# Nanobody substitutions at a tryptophan-rich surface of MoaE

A surface that mixes tryptophans with acidic side chains and accessible backbone poses a double problem: a binder must cover the aromatic rings while supplying partners for the polar groups it takes out of water. The target here is such a surface on the archaeal molybdenum cofactor biosynthesis protein MoaE, and the binder is a nanobody (VHH). No binding measurements enter this account; all structures and outcomes are predicted.

Target sequence: MRVSSPQTVPTGRRRGCRCDGSRRRQPAAVLEGFRRVARIEARVGEPAFVARVTVRVEEDALDPSALRELLDSSGCGSIVSFVGLTRGQEDGVAVEHLEFDAWEQQLPSVLQDIAIRAVERFDVSSVVMAHRTGVVKPAEPIVCIHVGSPHRAEGFEACSWLISELKSQAPLWKKEVLASGEVWKSGLG

Starting nanobody: QLQLVESGGGLVQAGGSMRLSCAASGSTSNYPMGWHRQAPGKQRELVAAIGVDKGFSDDSVKGRFTISRDNTKNTVYLQMNSLKVEDTAVYYCARLRGSRITKADYWGQGTQVTVSS

Predicted starting complex, target first:
Amino acid sequence: MRVSSPQTVPTGRRRGCRCDGSRRRQPAAVLEGFRRVARIEARVGEPAFVARVTVRVEEDALDPSALRELLDSSGCGSIVSFVGLTRGQEDGVAVEHLEFDAWEQQLPSVLQDIAIRAVERFDVSSVVMAHRTGVVKPAEPIVCIHVGSPHRAEGFEACSWLISELKSQAPLWKKEVLASGEVWKSGLG
Amino acid sequence: QLQLVESGGGLVQAGGSMRLSCAASGSTSNYPMGWHRQAPGKQRELVAAIGVDKGFSDDSVKGRFTISRDNTKNTVYLQMNSLKVEDTAVYYCARLRGSRITKADYWGQGTQVTVSS
């Protein structure tokens, strides 16, 4: 069952995830072909397993359900998701909105690198990662991550790691806008 | 009103190192800051940016250029290592603002960096 892309990551019996959509802005173009491993004619005992990574940077509201549809879950026994939301207050003070500034030319490639490293590190099958830029109102999604994997343990580990790496590595900056003024924050929360 | 003054540029041999400084006339501690460069005949491009405390570099200079800041001195730095001839450019410090970090509302006058082979 060894097979390459449009097939396969070579991590044993894991099933490839294959679905993506590259319909957004050029910098957020779908990464489906980054490590093209074609599904070739499989020989006995030669699985074809292609890790799929899709990243998005969106000025418009995120749709976690639509992003989930970009995740290739074929052969996956688990999907682990994280949706980060904007809360309407900080330490009891109302937050009118957040603003996320990004290095737009670099952000997609940084997210892509993070997602690829998660696949390699945790041997998960597929990752969708999206982050919003610009103005984000209370209760709106800021970030969405979906991880597809054969089993749940590696999915949870990868999702947690992806969130941490995004917060430490992504060229994103957060500003809180309050009735009293604006504050650029250390970190992403 | 904010004034940004770059220093530290000059001539350096390929493979060498150089540190640029950007002194601000007032506090920039709550603002993203950036270093841009403009080579002859090319558009100005952002090469490094720093928010409150975390800095990032463009892929073309990743691993070689590091941005940092010292808010007690209102100063932003660009450490440039393993310099190449293609790094030759005028380097500008900028205060970044708005919803796009690549937009600047204040610019320095620039400092020339020339990398000789």

Numbering is sequential along each chain and follows no antibody scheme. Initially, binder L46, A49, F56, D58 and I101 gather around target W103 and W173, while binder P32 and V52 rest against target W184. Each trial modifies the working design, the best so far, and is compared with it.

## CDR3 and the central tryptophans

Trial 1. For the I101W variant, binding is predicted to deteriorate. The CDR3 isoleucine contacts target W173, and the indole additionally reaches target D101, A102 and W103. The wider contact brings no benefit, perhaps because the ring crowds this stretch or shields its carboxylate from water. Isoleucine stays.

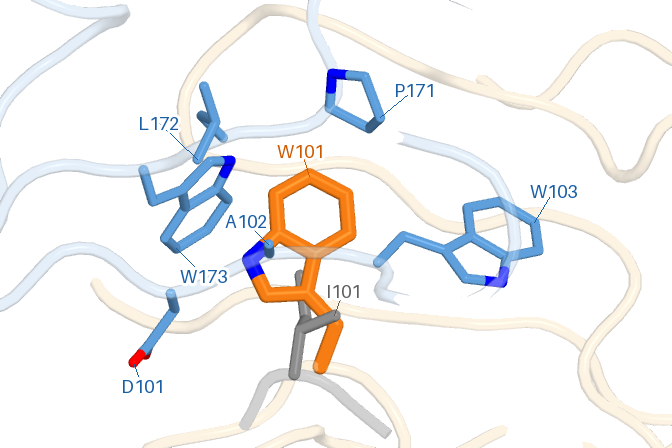
I101W beside target D101, W103 and W173, with the old side chain gray, the new one orange and target residues blue. Only one of the repeated predictions is pictured each time, with dashes for its possible hydrogen bonds; the text follows the consensus of the predictions, so the two can differ.

Trial 2. Relative to the working design, L96P is computed to be better. Neither residue makes a stable target contact from this CDR3 position, but binder S99 gains a hydrogen bond to target E99, and binder T102 settles against target W103. The effect is plausibly indirect, through the shape of the loop. L96P is carried forward.

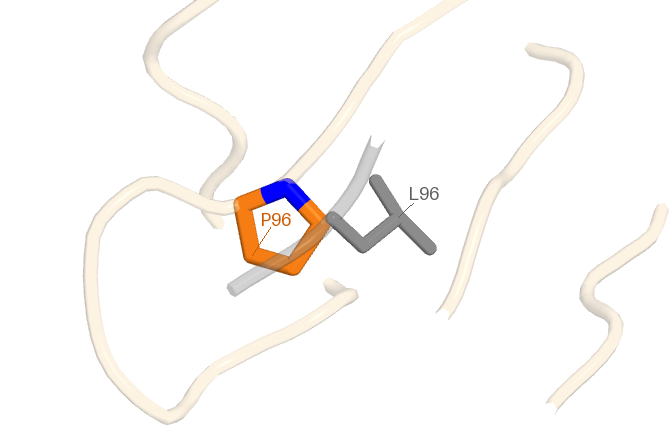
L96P, with no target residue close enough to be drawn.

## Polar contacts of CDR2 and CDR3

Trial 3. K54Q appears neutral for predicted binding. The CDR2 lysine hydrogen-bonds to the backbone of target K167, whereas glutamine bonds to that of neighboring S168. One backbone contact seems to be worth about as much as the other, and lysine is retained.

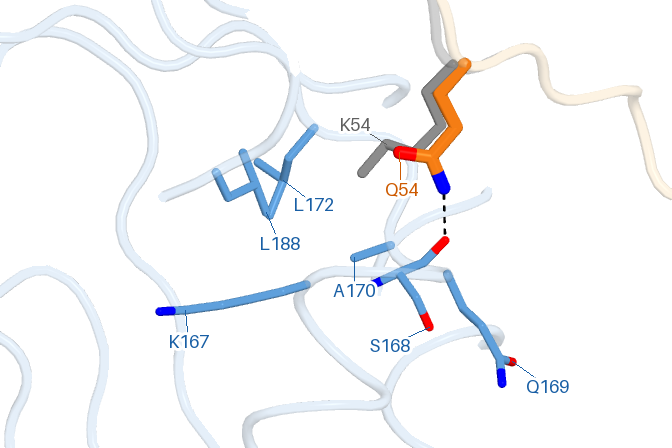
K54Q near target K167, S168, A170 and L172.

Trial 4. With T102S, modelled binding persists essentially unchanged. Threonine lies against target W103, while serine, one methyl group smaller, only grazes target E104 and Q105. Binder D53 also loses its packing against target S186. These contacts apparently contribute little, and the substitution is not adopted.

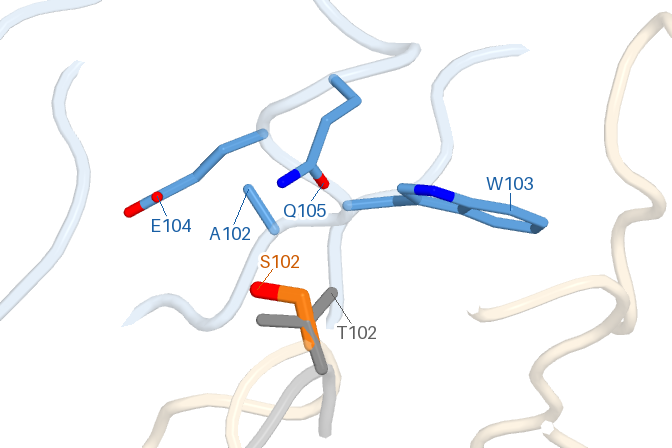
T102S beside target W103, E104 and Q105.

Trial 5. Compared with the working design, K54M is predicted to be equivalent. The bond to the backbone of target K167 gives way to side-chain contact with target S168 and a hydrogen bond from the methionine backbone to target W173. The exchange seems even, suggesting that the positive charge is dispensable. Lysine remains.

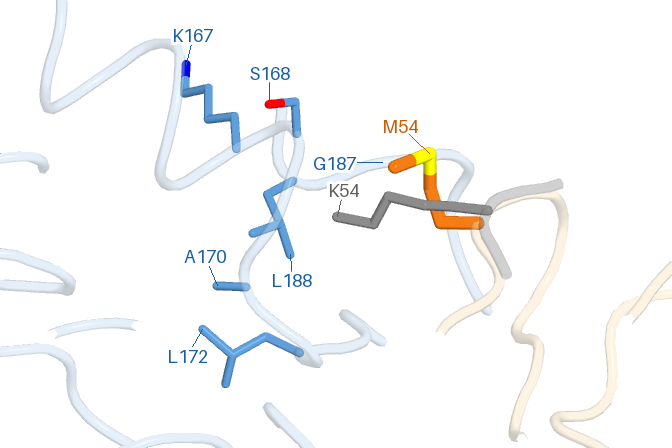
K54M near target K167, S168, L172 and L188.

Trial 6. The pair P96S/T102Q represents a gain for predicted binding. Binder position 96 still has no lasting target contact. Glutamine at 102 keeps the contact with target W103 and adds hydrogen bonds to the backbone of target E104 and Q105 and to the Q105 side chain. Binder Y31 and P32 gain contacts with target W184 and W173, respectively, while binder D53 loses packing against target S186. The longer reach of the amide is a plausible explanation, but neither substitution is tested alone. Both enter the working design.

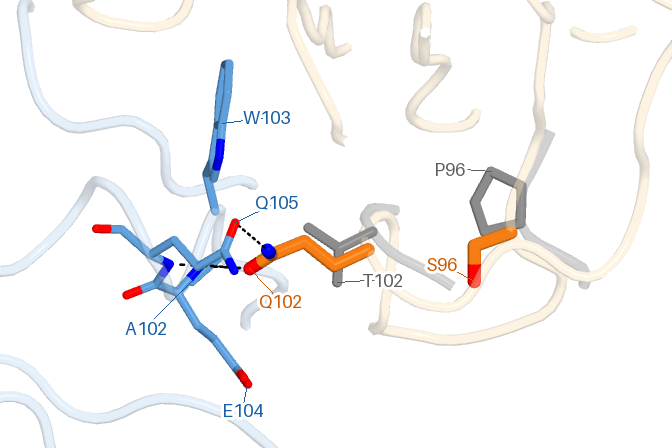
P96S/T102Q with target A102, W103, E104 and Q105.

## CDR2 against target W103 and P171

Trial 7. For the F56M variant, binding is expected to weaken. Phenylalanine spans target W103, Q169, A170, P171 and W173, of which methionine retains only W103 and P171. Binder K54 gains hydrogen bonds to target A170, L172 and W173, but binder P32 leaves target W173 and binder R100 loses its salt bridge to target E59. These losses may together outweigh the gains, and phenylalanine is kept.

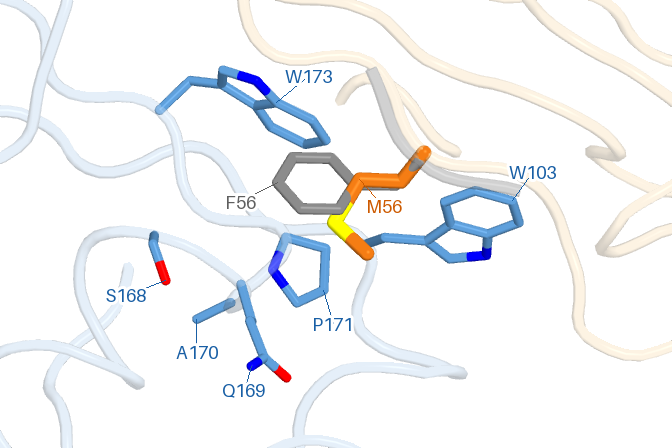
F56M among target W103, Q169, P171 and W173.

Trial 8. Against the working design, F56N is computed to be about equal. Asparagine likewise packs against just target W103 and P171, and binder P32 again leaves target W173. However, the amide hydrogen-bonds to the backbone of target Q169, and binder K54 gains contacts with target S168, A170 and L172. Polar bonding may therefore compensate for the missing ring. The working design is unchanged.

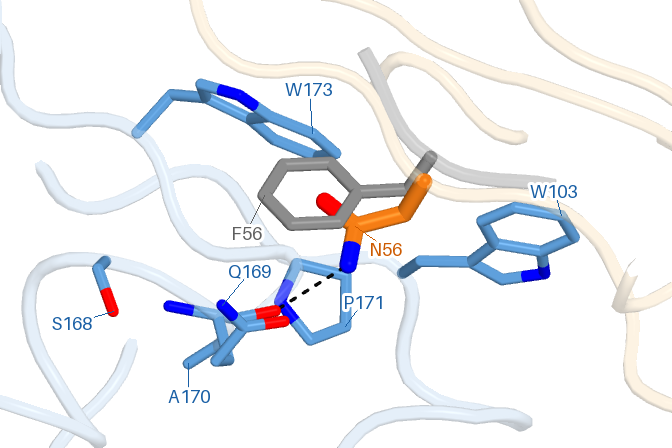
F56N among target W103, Q169, P171 and W173.

## The acidic patch and the flank around target W184

Trial 9. R100P is of little consequence for predicted binding. The CDR3 arginine forms a salt bridge with target E59 and a hydrogen bond from its backbone to target D101. Proline, with neither a charge nor a backbone NH, only brushes target D101 and E104. The contacts do not explain why these losses are tolerated. The substitution is not carried forward.

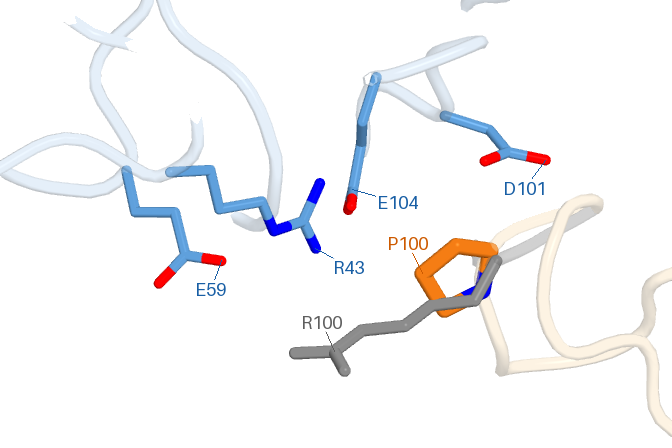
R100P near target R43, E59, D101 and E104.

Trial 10. For V52G, computed binding stays about the same. Valine lies along target W184, K185 and S186, whereas glycine makes only marginal contact, and binder D53 loses its hydrogen bond to target S186. Binder N30 in CDR1 now engages target W184 and K185, which may offset the loss. Valine is retained.

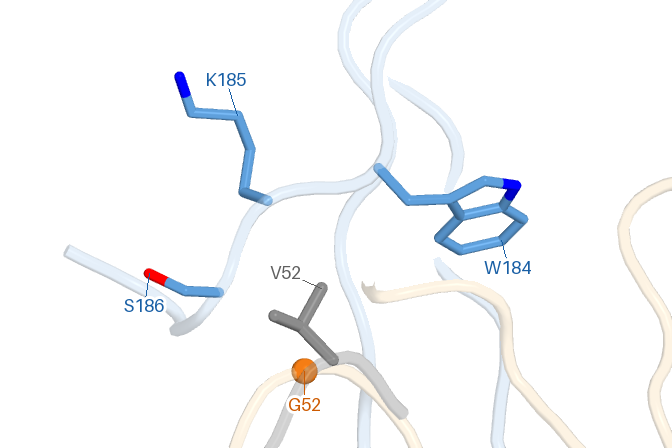
V52G beside target W184, K185 and S186.

Trial 11. Relative to the working design, R100S is predicted to bind better. Serine gives up the salt bridge to target E59, keeps the backbone hydrogen bond to target D101 and adds a hydrogen bond to target E104. Next door, binder I101 forms a backbone-to-backbone bond with target A102. Binder P32 gains contact with target D101 and the backbone of binder K54 bonds to target W173, although binder D53 loses its bond to target S186. A small polar residue that, unlike proline, retains its NH may let CDR3 pair more closely with the target strand. R100S is adopted.

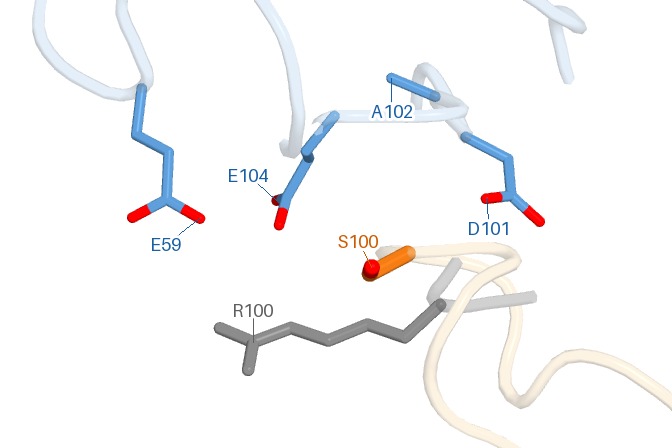
R100S near target E59, D101, A102 and E104.

## CDR2 and the CDR1 rim

Trial 12. F56M/S57Y amounts to no real change in predicted binding. Here methionine reaches the same target residues as phenylalanine. Binder S57 only skims target W103 and Q106, whereas tyrosine bonds to Q106 through its own backbone. The contrast with trial 7 could reflect either S57Y or the intervening R100S. Neither new substitution is kept.

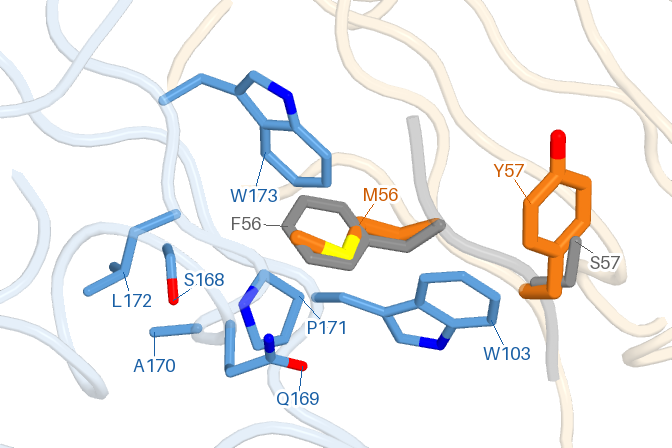
F56M/S57Y with target W103, Q169, P171 and W173.

Trial 13. With N30D, binding is expected to remain as it is. Both side chains lie at the fringe of target W184, where an added charge can probably stay solvated. Elsewhere, binder D53 gains contact with target S186, and binder S100 loses its bond to target E104. Asparagine stays.

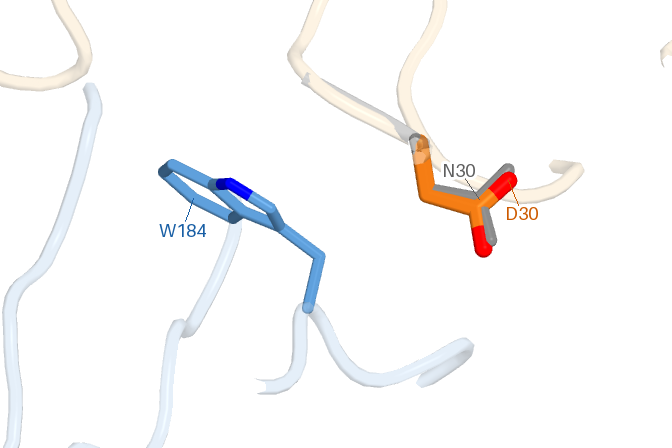
N30D beside target W184.

Trial 14. Set against the working design, S57Y alone is modelled as equivalent. The hydrogen bond to target Q106 recurs, but it comes from the binder backbone and makes no direct use of the ring. Binder K54 trades bonds to target K167 and W173 for one to S168, and binder I101 loses packing against target A102. The changes appear to cancel, and serine is retained.

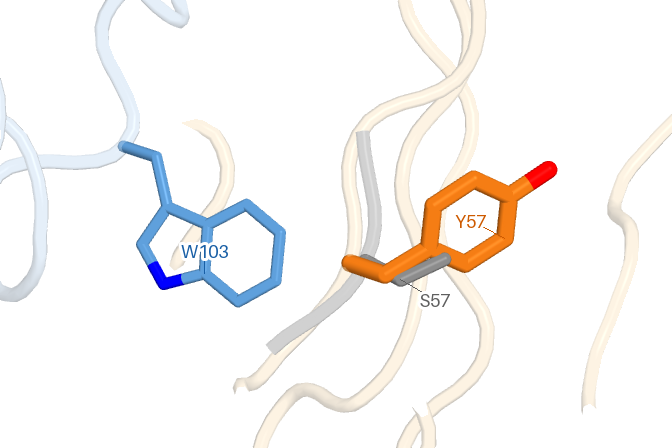
S57Y beside target W103.

## Binder positions facing target D101

Trial 15. A49R is a large loss for predicted binding. The alanine methyl group sits against target W103 and W173. Arginine keeps the W173 contact and forms a salt bridge with target D101, but it loses W103 and the binder shifts on the target. Binder Y31 comes away from target W184, and binder P32 from target D101 and W173, although binder D53 regains its bond to target S186. The space is probably too tight for arginine, despite the complementary charge. Alanine is kept.

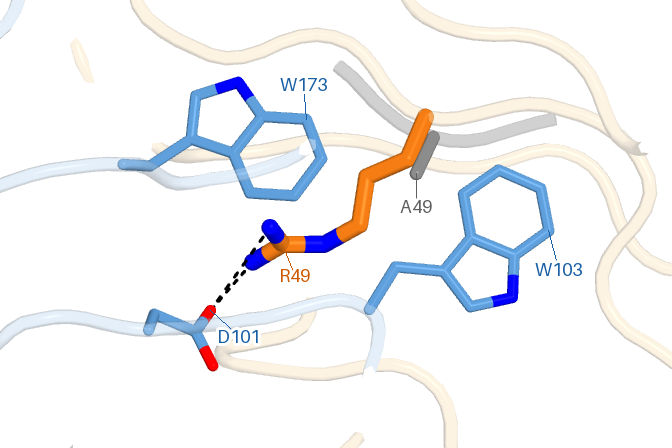
A49R among target D101, W103 and W173.

Trial 16. For the S96H variant, computed binding deteriorates sharply. In the working design, serine by now hydrogen-bonds to target D101, while histidine finds no stable partner. Contacts also disappear between binder P32 and target D101, binder S100 and target E104, and binder Q102 and target W103. Together with the earlier advantage of proline over leucine, this suggests that CDR3 seats best with a compact residue here. Serine remains.

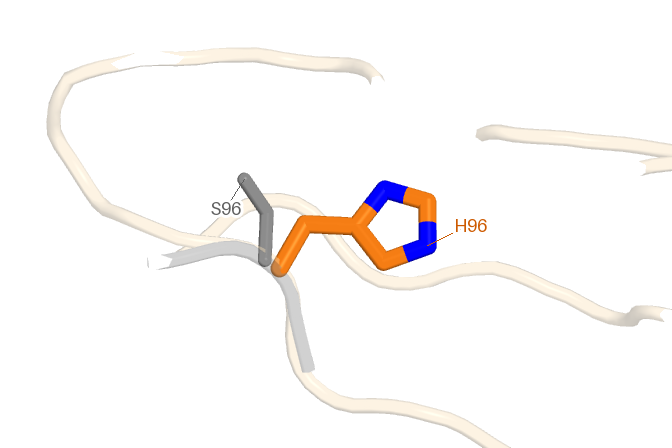
S96H, with the old binder laid onto the new pose and no target residue close enough to be drawn.

## The interface as a whole

The best design is that of trial 11, which differs from the start by L96S/R100S/T102Q. It is predicted to bind far better than the starting nanobody, and its interface is modelled with confidence.

Final nanobody: QLQLVESGGGLVQAGGSMRLSCAASGSTSNYPMGWHRQAPGKQRELVAAIGVDKGFSDDSVKGRFTISRDNTKNTVYLQMNSLKVEDTAVYYCARSRGSSIQKADYWGQGTQVTVSS

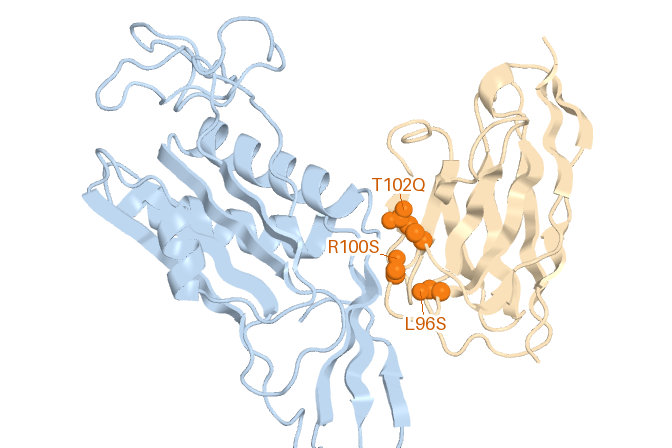
The final complex, with the target pale blue, the binder pale orange and the side chains of L96S/R100S/T102Q as orange spheres.

The predictions favor closely fitted nonpolar cover for target W103 and W173, supplied by binder L46, a small A49, an aliphatic I101 and F56. Asparagine is tolerated at 56, whereas methionine depends on context. Binder Y31, P32 and V52 cover target W184.

Along target D101 to Q105, they favor uncharged hydrogen-bonding residues in CDR3: serine at 100, and a compact serine at 96 together with glutamine at 102. The substitutions tried at binder positions 30, 52, 54 and 57 make little predicted difference. The changes to avoid are those that add bulk near target D101, above all arginine at binder position 49 and histidine at 96, and to a lesser degree tryptophan at 101. In these models, a new salt bridge or a broader contact is no guarantee of a better fit.